A histidine on a helix, with valine, leucine and isoleine for neighbors, marks this site on Ankyrin from Thiomicrospira. The binder is an antibody Fv. Its structures are computed rather than measured, so every effect on binding is likewise a prediction.

Target: MALFSADTTLREPFSLLVGKLLSEEGIKAEDVFFHALESEADAQMNYWVVRLLIERKAVDPLLAISQDAVGAAVKPLHAACLLHNIGALAALLDIKAYEASPLGKDYLAALRICQKQGFDQGAGLMMAHAKKLDFLDALLMTLQGLKPH

Starting design: VH: DVQLQESGPSLVKPSQTLSLTCSVTGDLIDVDTVSWIRKFPGNRLEYMGYVSDDDDTFYNPSLKSRISITRDTSKNQYYLDLNSVTTEDTATYYCANQYFDYWGQGTLVTVSA VL: DIVLTQSPATLSVTPGNSVSLSCRASQSVRKSLHWYQQKSHESPRLLIKYIKYRMSGIPSRFSGSGSGTDFTLSINSVETEDFGMYFCQQTYRLVLTFGGGTKLEIK

Predicted complex (target, then binder):
């Protein structure tokens, strides 16, 4: 199965869309971001909306989605996996923090979520991302070390 | 896989403190916030609260002055203390991880004179 | 608190028939509605997260649908192992809340 790949010709149209959404009175960037994470829309739309919000520094992609549901607070990377949102996942994987620590607990937990929920496209994308950064073997060894019973 | 297991007394007298432990073993990657939930006779489930791996807590306002949830990271154990119990606190108590895909087996606690 | 109202309270069904269980929220919970099964003497088992995403190992005869305030768990061709309690849960707002449950029993 082919991995998700962003269509860069769509950056400009989606940049205009995001700009218009953020210019509307009463629209918060965090709400647009949360909606995109839940969205069943086209994967390219989800990718570009998320990517552009992050690039504009309109949201912090590492902070838990802060609703009143603090006990159910879910980090954006994990939400993308739980909701099978391949476009949002791809956009989140492009941020620099995950290049610096693809062996961190949040990254490993997201991969585990994809596996538990049968989100094979997401698991494949995350493993390809780790491989591109030369961390796949270390990632797999770390997951093996986290499975003692 | 991860396993959660509740332990503690099965019988507590009114006005005493109910103290339970949730022990977590296995793949700890799946656990960073532990919640306590109880099931009353008659099948009503009540969310009690959580403690996170950053020691942030939340307590159900219905329990707020009576409940404390803490943890010991060196032991991978999470603790529920419920003060001043009455017979209405008789329930099966569960711990669960943040996504509720792992639950302990539950422990029935009876509050009786 | 967000109240989740489940109906019917009890549902009697002959194995092989299909059923639908309802969960209604007192206010929107967006997509943060989840379904559990609990059999006698067992802990709750997460069936479906976020309305419709089955957990690994859950049979395809279980499906979820709905939006906002009205949600449905459907079980196609009920099997004898499906009998027990079914709960919905919202995680949109603290305090997290559960529905009152639907007891699925053999007719």
């Amino acid at each position: 199965m082919a991995l998700f790949s962003a269509d860069t010709t769509l950056r400009e149209p989606f940049s205009l869309l995001v700009g218009k959404l953020l210019s509307e009175e009463g629209i918060k960037a965090e709400d647009v971001f949360f909606h995109a994470l839940e969205s069943e829309a086209d994967a390219q739309m989800n990718y570009w909306v998320v990517r552009l919000l992050i690039e504009r520094k309109a949201v912090d992609p590492l902070l838990a989605i802060s609703q009143d549901a603090v006990g159910a607070a879910v980090k954006p990377l994990h939400a993308a996996c739980l909701l099978h949102n391949i476009g949002a996942l791809a956009a989140l994987l492009d941020i620099k923090a995950y290049e610096a620590s693809p062996l961190g607990k949040d990254y490993l937990a997201a991969l585990r979520i994809c596996q538990k929920q049968g989100f094979d496209q997401g698991a494949g994308l995350m493993m390809a991302h780790a491989k591109k950064l030369d961390f796949l073997d270390a990632l797999l060894m770390t997951l093996q070390g986290l499975k003692p019973h | 896989d991860v396993q959660l297991q509740e332990s503690g007394p099965s019988l507590v007298k009114p006005s005493q403190t109910l103290s339970l432990t949730c022990s977590v073993t296995g793949d700890l990657i799946d656990v960073d916030t532990v919640s306590w939930i109880r099931k009353f006779p008659g099948n009503r489930l009540e969310y009690m609260g959580y403690v996170s791996d950053d020691d942030d807590t939340f307590y159900n306002p219905s329990l707020k002055s009576r409940i404390s949830i803490t943890r010991d990271t060196s032991k991978n154990q999470y603790y529920l203390d419920l003060n001043s119990v009455t017979t209405e606190d008789t329930a099966t108590y569960y711990c669960a991880n943040q996504y509720f895909d792992y639950w302990g087996q539950g422990t029935l606690v009876t509050v009786s004179a | 608190d967000i109240v989740l109202t489940q109906s019917p309270a009890t549902l009697s069904v002959t194995p092989g028939n299909s059923v639908s269980l309802s969960c209604r929220a007192s206010q929107s919970v967006r997509k943060s509605l989840h379904w559990y099964q609990q059999k006698s003497h067992e802990s709750p088992r997460l069936l479906i997260k976020y309305i419709k995403y089955r957990m690994s190992g859950i049979p395809s005869r279980f499906s979820g649908s709905g939006s906002g305030t009205d949600f449905t768990l459907s079980i196609n061709s009920v099997e004898t192992e499906d009998f027990g309690m079914y709960f919905c849960q919202q995680t949109y707002r603290l305090v997290l809340t559960f529905g009152g449950g639907t007891k699925l029993e053999i007719k």

The prefixes H: and L: mark the binder's heavy and light chains, and target residues have no prefix. Numbering runs sequentially along each chain, without an antibody scheme. Each round makes swaps in the reference, the best design so far, and they carry forward only if they improve on it.

## Round 1

Q: L:R30 lies against F34 and forms a salt bridge with E38, while L:Y92 grazes Q67, D68 and A69. Is the L:R30K, L:Y92V variant affinity-enhancing, affinity-reducing or neutral?

A: Affinity-reducing, by prediction. The lysine finds no stable partner, the valine only brushes A69, and L:R93 loses its bridge to D68. Lysine keeps the charge but may be a poor substitute for arginine's broad, flat tip.

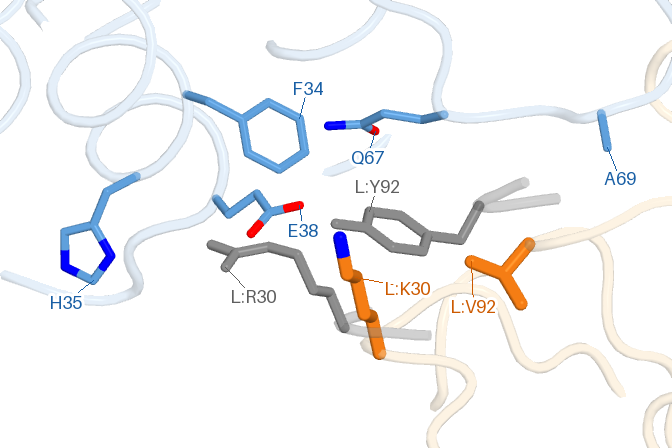
L:Y92V and L:R30K near F34, E38 and A69, with old side chains gray, new ones orange and target residues blue. Here and below, any dashes link polar atoms that lie close in one sampled model; the text goes by what most predictions agree on, which may be fewer bonds.

## Round 2

Q: H:S52 has no lasting contact, while H:Y99 hydrogen-bonds to H78 and rests on L82 and I113. Are H:S52D and H:Y99P harmful or helpful?

A: Very harmful, the prediction suggests. No reliable pose emerges. Proline lacks the ring hydroxyl and aromatic surface of tyrosine and may also distort CDR-H3.

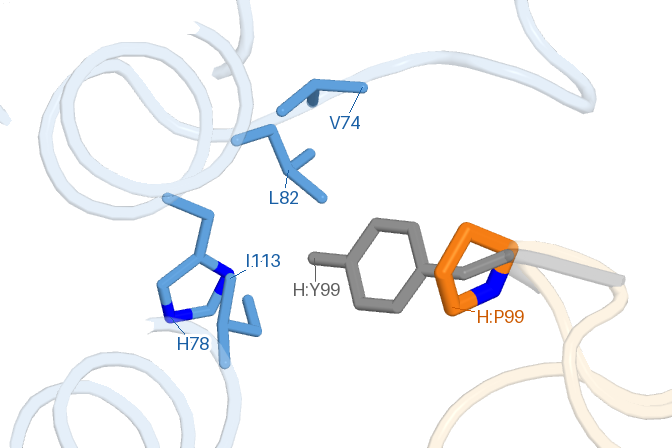
H:Y99P laid onto the reference pose, near V74, H78, L82 and I113.

## Round 3

Q: H:D30 forms salt bridges with R112 and K116, and L:T91 skims A69. Are H:D30R and L:T91V likely to reinforce the interaction?

A: No, it is predicted to be severely undermined. The binder cannot be placed with confidence. An arginine facing two positive side chains plausibly turns attraction into repulsion.

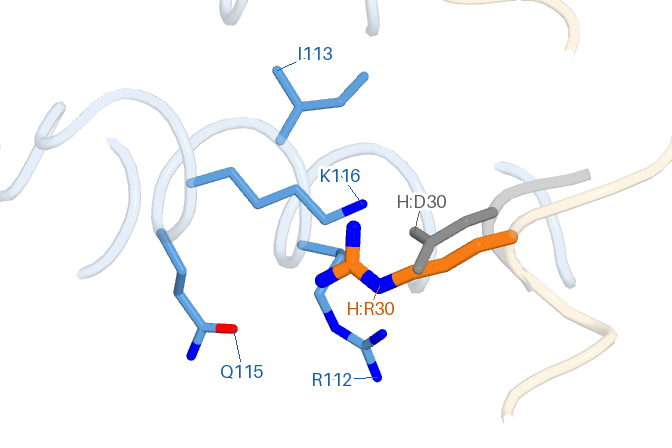
H:D30R laid onto the reference pose, near R112 and K116.

## Round 4

Q: H:D30 pairs with R112 and K116, and L:M55 leans on Q117. Could H:D30E and L:M55Y give the binder a tighter hold?

A: Yes, a tighter modelled hold, and this becomes the reference. Glutamate keeps both bridges and the tyrosine settles against K116, although H:I29 leaves A109 and H:Y102 loses its packing with K116. Either the longer acid or the new ring could be responsible.

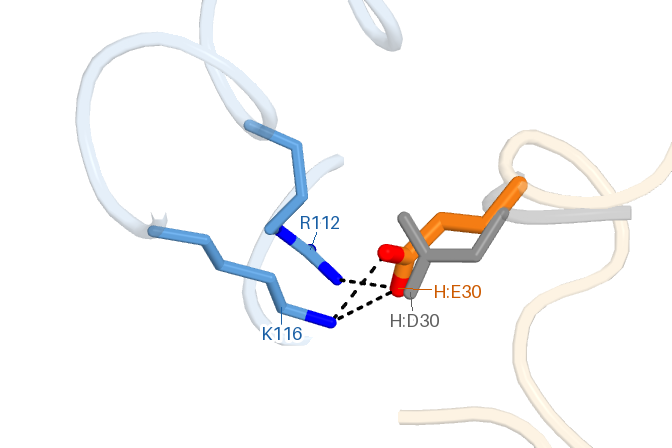
H:D30E with R112 and K116.

## Round 5

Q: H:E30 bridges R112 and K116, while L:Y92 lightly meets the loop from Q67 to A69. How would you classify H:E30Q with L:Y92S: affinity-enhancing, affinity-reducing or neutral?

A: Affinity-reducing, as computed. Serine keeps the faint loop contacts, and glutamine rests on R112 without either salt bridge. The missing charge is a plausible cause.

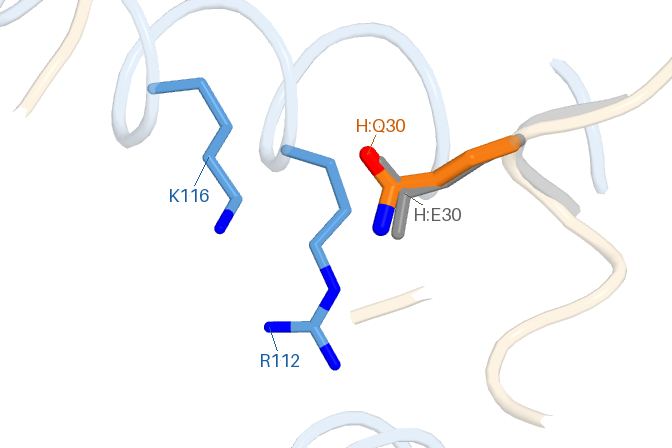
H:E30Q with R112 and K116.

## Round 6

Q: H:Y99 sits among V74, H78, L82 and I113, hydrogen-bonded to H78, and L:R30 now bonds with H35 and E38. Are H:Y99L and L:R30K harmful or helpful?

A: Very harmful, going by the prediction. Leucine retains only L82 and I113, and lysine scarcely reaches E38. Losing polar links in two places probably compounds the damage.

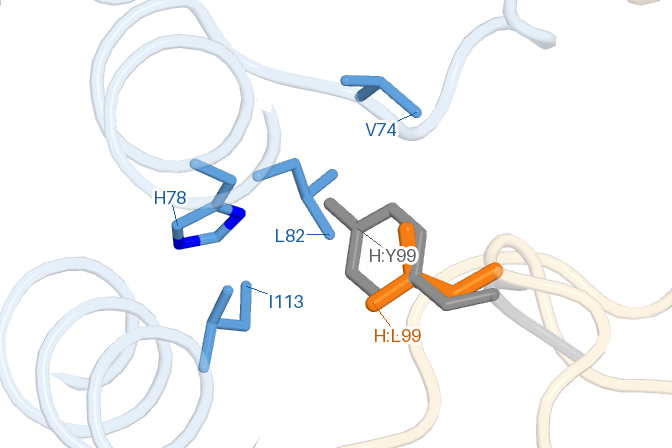
H:Y99L with V74, H78, L82 and I113.

## Round 7

Q: H:S52 lacks a regular partner, and L:R54 just brushes K116 and Q117. Is the interaction likely to be reinforced by H:S52D and L:R54S?

A: No, it is expected to stay as it is. L:L94 picks up A72, but the swapped positions remain peripheral, which presumably explains their tolerance.

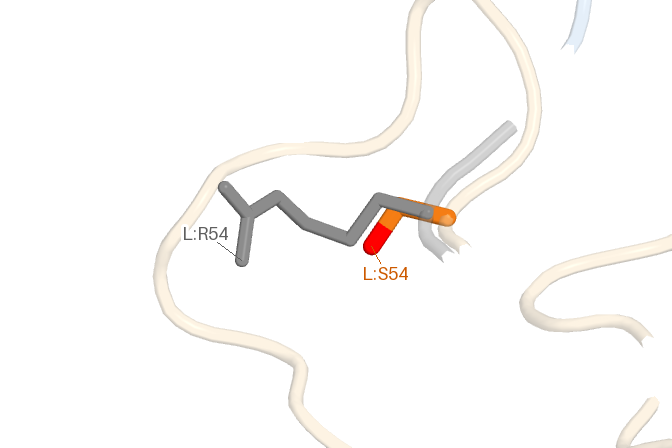
L:R54S, with no target residue close enough to draw.

## Round 8

Q: H:I29 nestles against K105 and L108, while L:R30 engages H35 and E38. Could H:I29R and L:R30K tighten the hold?

A: No, the predicted hold is far looser. There is no trustworthy pose to inspect. Arginine may be unwelcome beside nonpolar L108 and positive K105, and L:R30K also features in earlier setbacks.

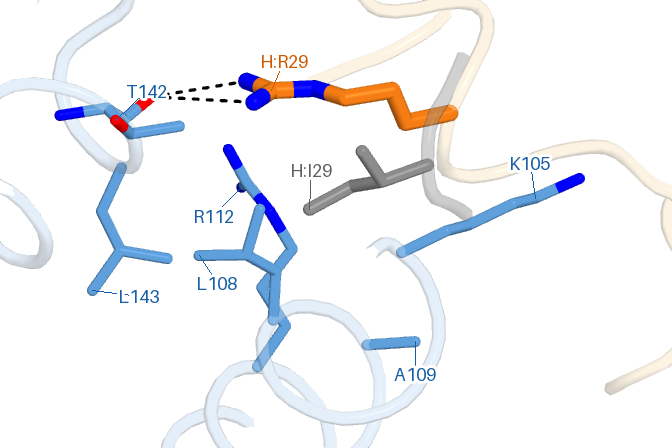
H:I29R with K105, L108, A109 and R112.

## Round 9

Q: Neither H:T33 nor L:L96 touches the target consistently. Does the H:T33A, L:L96I variant class as affinity-enhancing, affinity-reducing or neutral?

A: Neutral, by prediction. Alanine stays unengaged and isoleucine merely grazes A69, so little seems to be at stake.

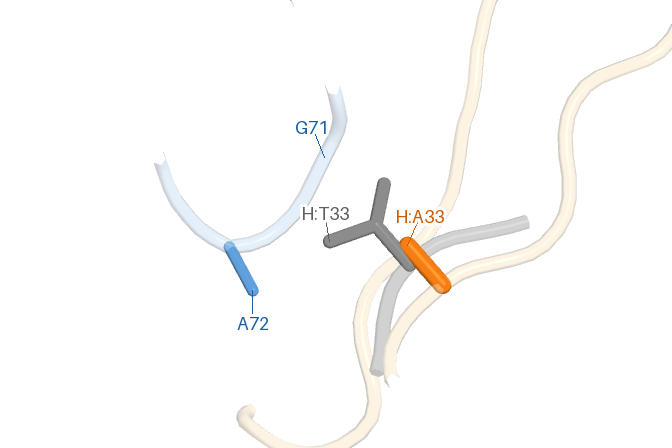
H:T33A with G71 and A72.

## Round 10

Q: H:D54 and H:D56, in CDR-H2, have no stable target contacts. Are H:D54K and H:D56K harmful or helpful?

A: Helpful, the prediction suggests, and both join the reference. Neither lysine gains a partner, and H:I29 slips off K105, so the contacts do not explain the gain. Longer-range electrostatics, or less repulsion within this acidic loop, might contribute.

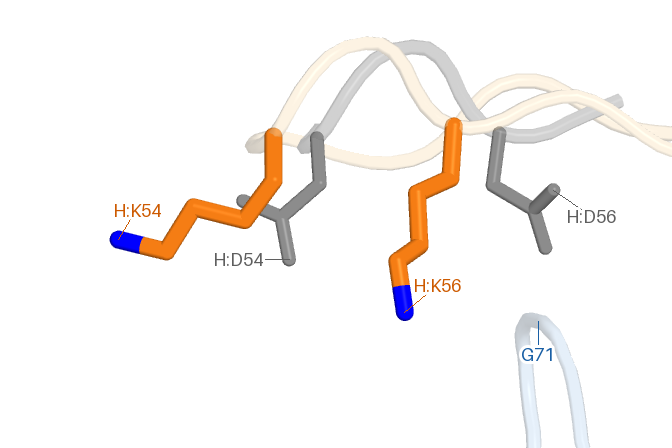
H:D54K and H:D56K with G71.

## Round 11

Q: In the new reference, H:S52 still lacks a partner and L:R54 still skims K116 and Q117. Are H:S52D and L:R54S likely to reinforce the interaction here?

A: No, it is computed to be left much as it is. Contacts are unchanged, and the new lysines nearby seem to make no difference to this pair.

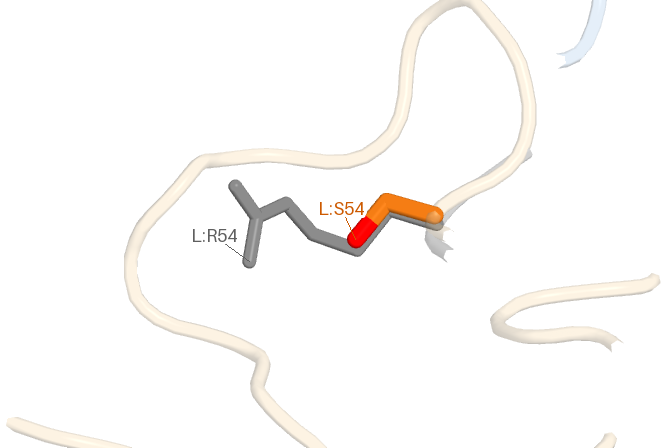
L:R54S, with no target residue within drawing range.

## Round 12

Q: L:S32 makes no lasting contact, while L:Y53 lies on L83 and H84 and hydrogen-bonds to the L83 backbone. Could L:S32N and L:Y53T give a tighter hold?

A: No, a much looser modelled hold. Asparagine brushes F34, and threonine only grazes L82, H84 and Q117, probably being too short to replace the ring. Other contacts shift too: L:K31 leaves L83, and L:Y55 moves from K116 to Q117.

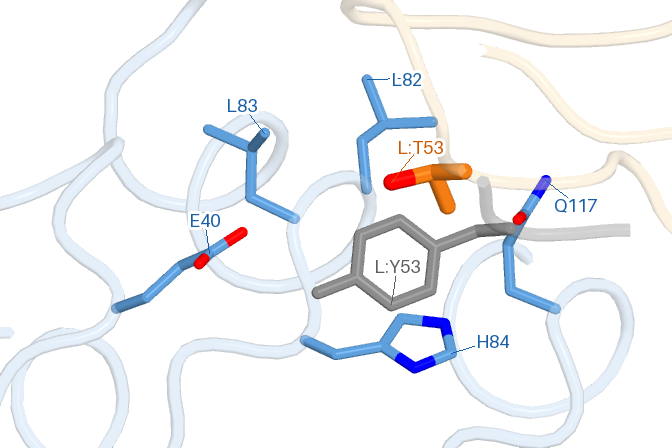
L:Y53T with L82, L83, H84 and Q117.

## Round 13

Q: H:D32 bridges K75 and K105, close to the like charge of D106, while H:T33 has no regular partner. Is H:D32G with H:T33A affinity-enhancing, affinity-reducing or neutral?

A: Predicted to be affinity-reducing. Glycine loses both bridges, alanine skims G71, and hydrogen bonds from H:V31 to K105 and L:K31 to E38 disappear. H:D53 picks up K105, apparently without making good those losses.

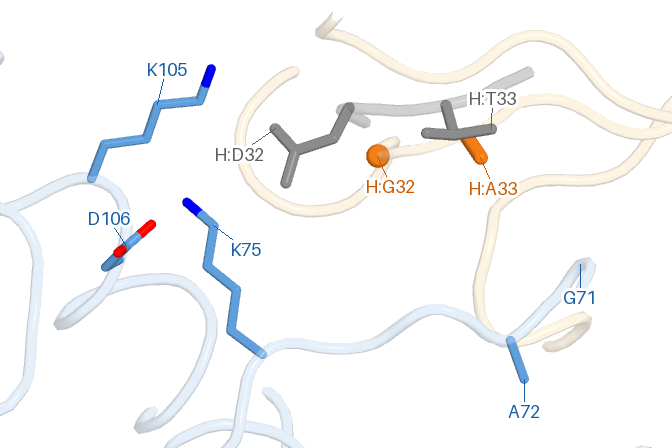
H:D32G and H:T33A with G71, K75, K105 and D106.

## Round 14

Q: H:Y50 hydrogen-bonds to the V70 backbone, and L:R93 rests against D68. Are H:Y50L and L:R93H harmful or helpful?

A: Neither, as far as the prediction shows. Leucine loses V70, but histidine hydrogen-bonds to D68 and L:L96 meets A72. The gains may offset the loss.

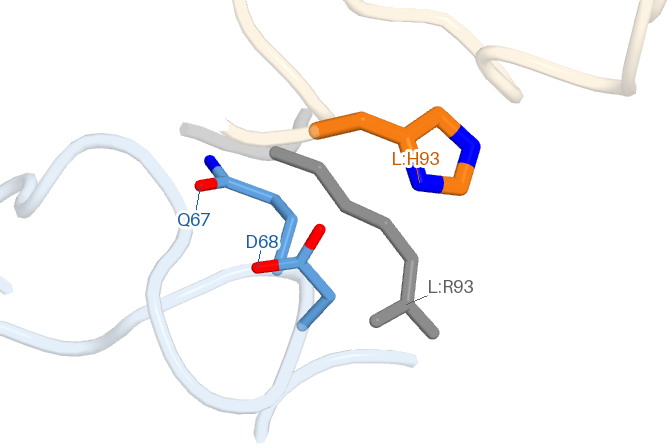
L:R93H with Q67 and D68.

## Round 15

Q: H:E30 pairs with R112 and K116, and H:T33 is unengaged. Is the interaction likely to be reinforced by H:E30D and H:T33A?

A: No, it is expected to remain about the same. Aspartate bridges only R112, while H:D53 gains a bridge to K105 and L:L96 contacts A72. Charge seems to matter more than length at H:30.

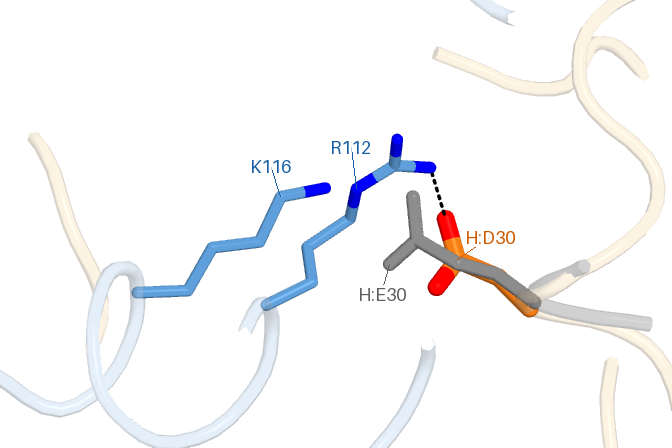
H:E30D with R112 and K116.

## Round 16

Q: L:Y50 covers L82 and L83, and L:R93 leans on D68. Could L:Y50T and L:R93H give the binder a tighter hold?

A: No, a looser predicted hold. Threonine keeps L83 and hydrogen-bonds to the L82 backbone, but histidine finds no partner this time. L:K31 loses its bond to E38, and L:Y92 leaves F34. A small polar residue may cover the leucines less well than a ring.

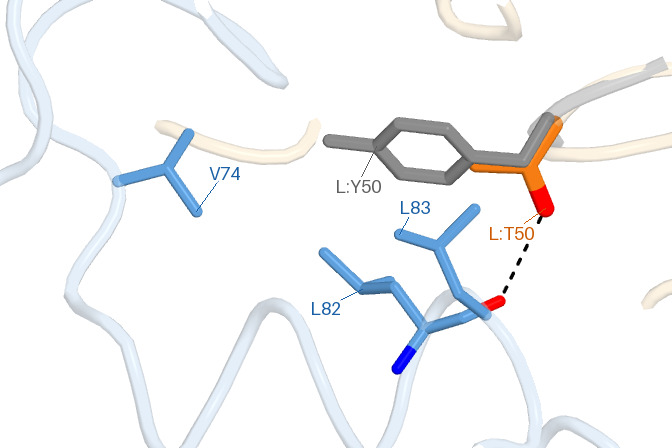
L:Y50T with V74, L82 and L83.

## Round 17

Q: H:Y99 contacts V74, H78, L82 and I113, while L:R93 touches D68. Would you classify H:Y99G with L:R93F as affinity-enhancing, affinity-reducing or neutral?

A: Affinity-reducing, as computed. Neither new residue holds a contact, and H:D32 loses K75. Glycine presumably leaves the patch around H78 bare. The drop is milder than with leucine or proline, but the accompanying swaps differ, so the three cannot be ranked.

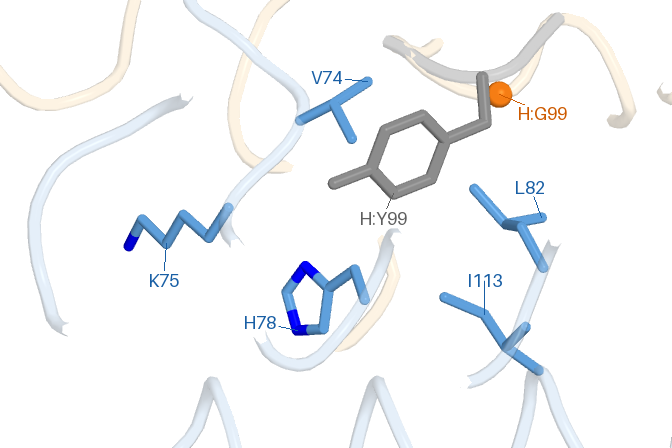
H:Y99G with V74, K75, H78, L82 and I113.

## The resulting design

The best design is the reference from round 10, carrying H:D30E, H:D54K, H:D56K and L:M55Y. It is predicted to bind far better than the start, with a confidently modelled interface.

Final design: VH: DVQLQESGPSLVKPSQTLSLTCSVTGDLIEVDTVSWIRKFPGNRLEYMGYVSDKDKTFYNPSLKSRISITRDTSKNQYYLDLNSVTTEDTATYYCANQYFDYWGQGTLVTVSA VL: DIVLTQSPATLSVTPGNSVSLSCRASQSVRKSLHWYQQKSHESPRLLIKYIKYRYSGIPSRFSGSGSGTDFTLSINSVETEDFGMYFCQQTYRLVLTFGGGTKLEIK

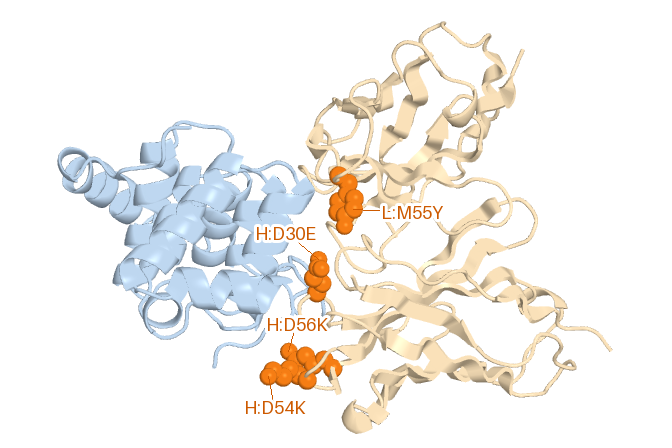
The final complex, with the target pale blue, the binder pale orange and side chains that differ from the start as orange spheres.

Because the swaps come in pairs, preferences at single positions are inferences. The predictions favor tyrosines over the nonpolar part of the site: H:Y99 bonding to H78 amid V74, L82 and I113, with L:Y50 and L:Y53 covering L82 to H84. They also favor complementary charges, with either acid at H:30 facing R112 and K116, aspartate at H:32 facing K75 and K105, and arginine at L:30 facing E38. A nonpolar H:29 appears to suit L108. Tyrosine at L:55 and lysines at H:54 and H:56 accompany the gains, the lysines without lasting contact.

There seems to be some freedom at H:33, H:50, H:52, L:54 and L:96. The predictions argue against stripping the ring from H:Y99, L:Y50 or L:Y53, removing the negative charge at H:30 or H:32, placing arginine at H:29, or treating lysine as a stand-in for arginine at L:30.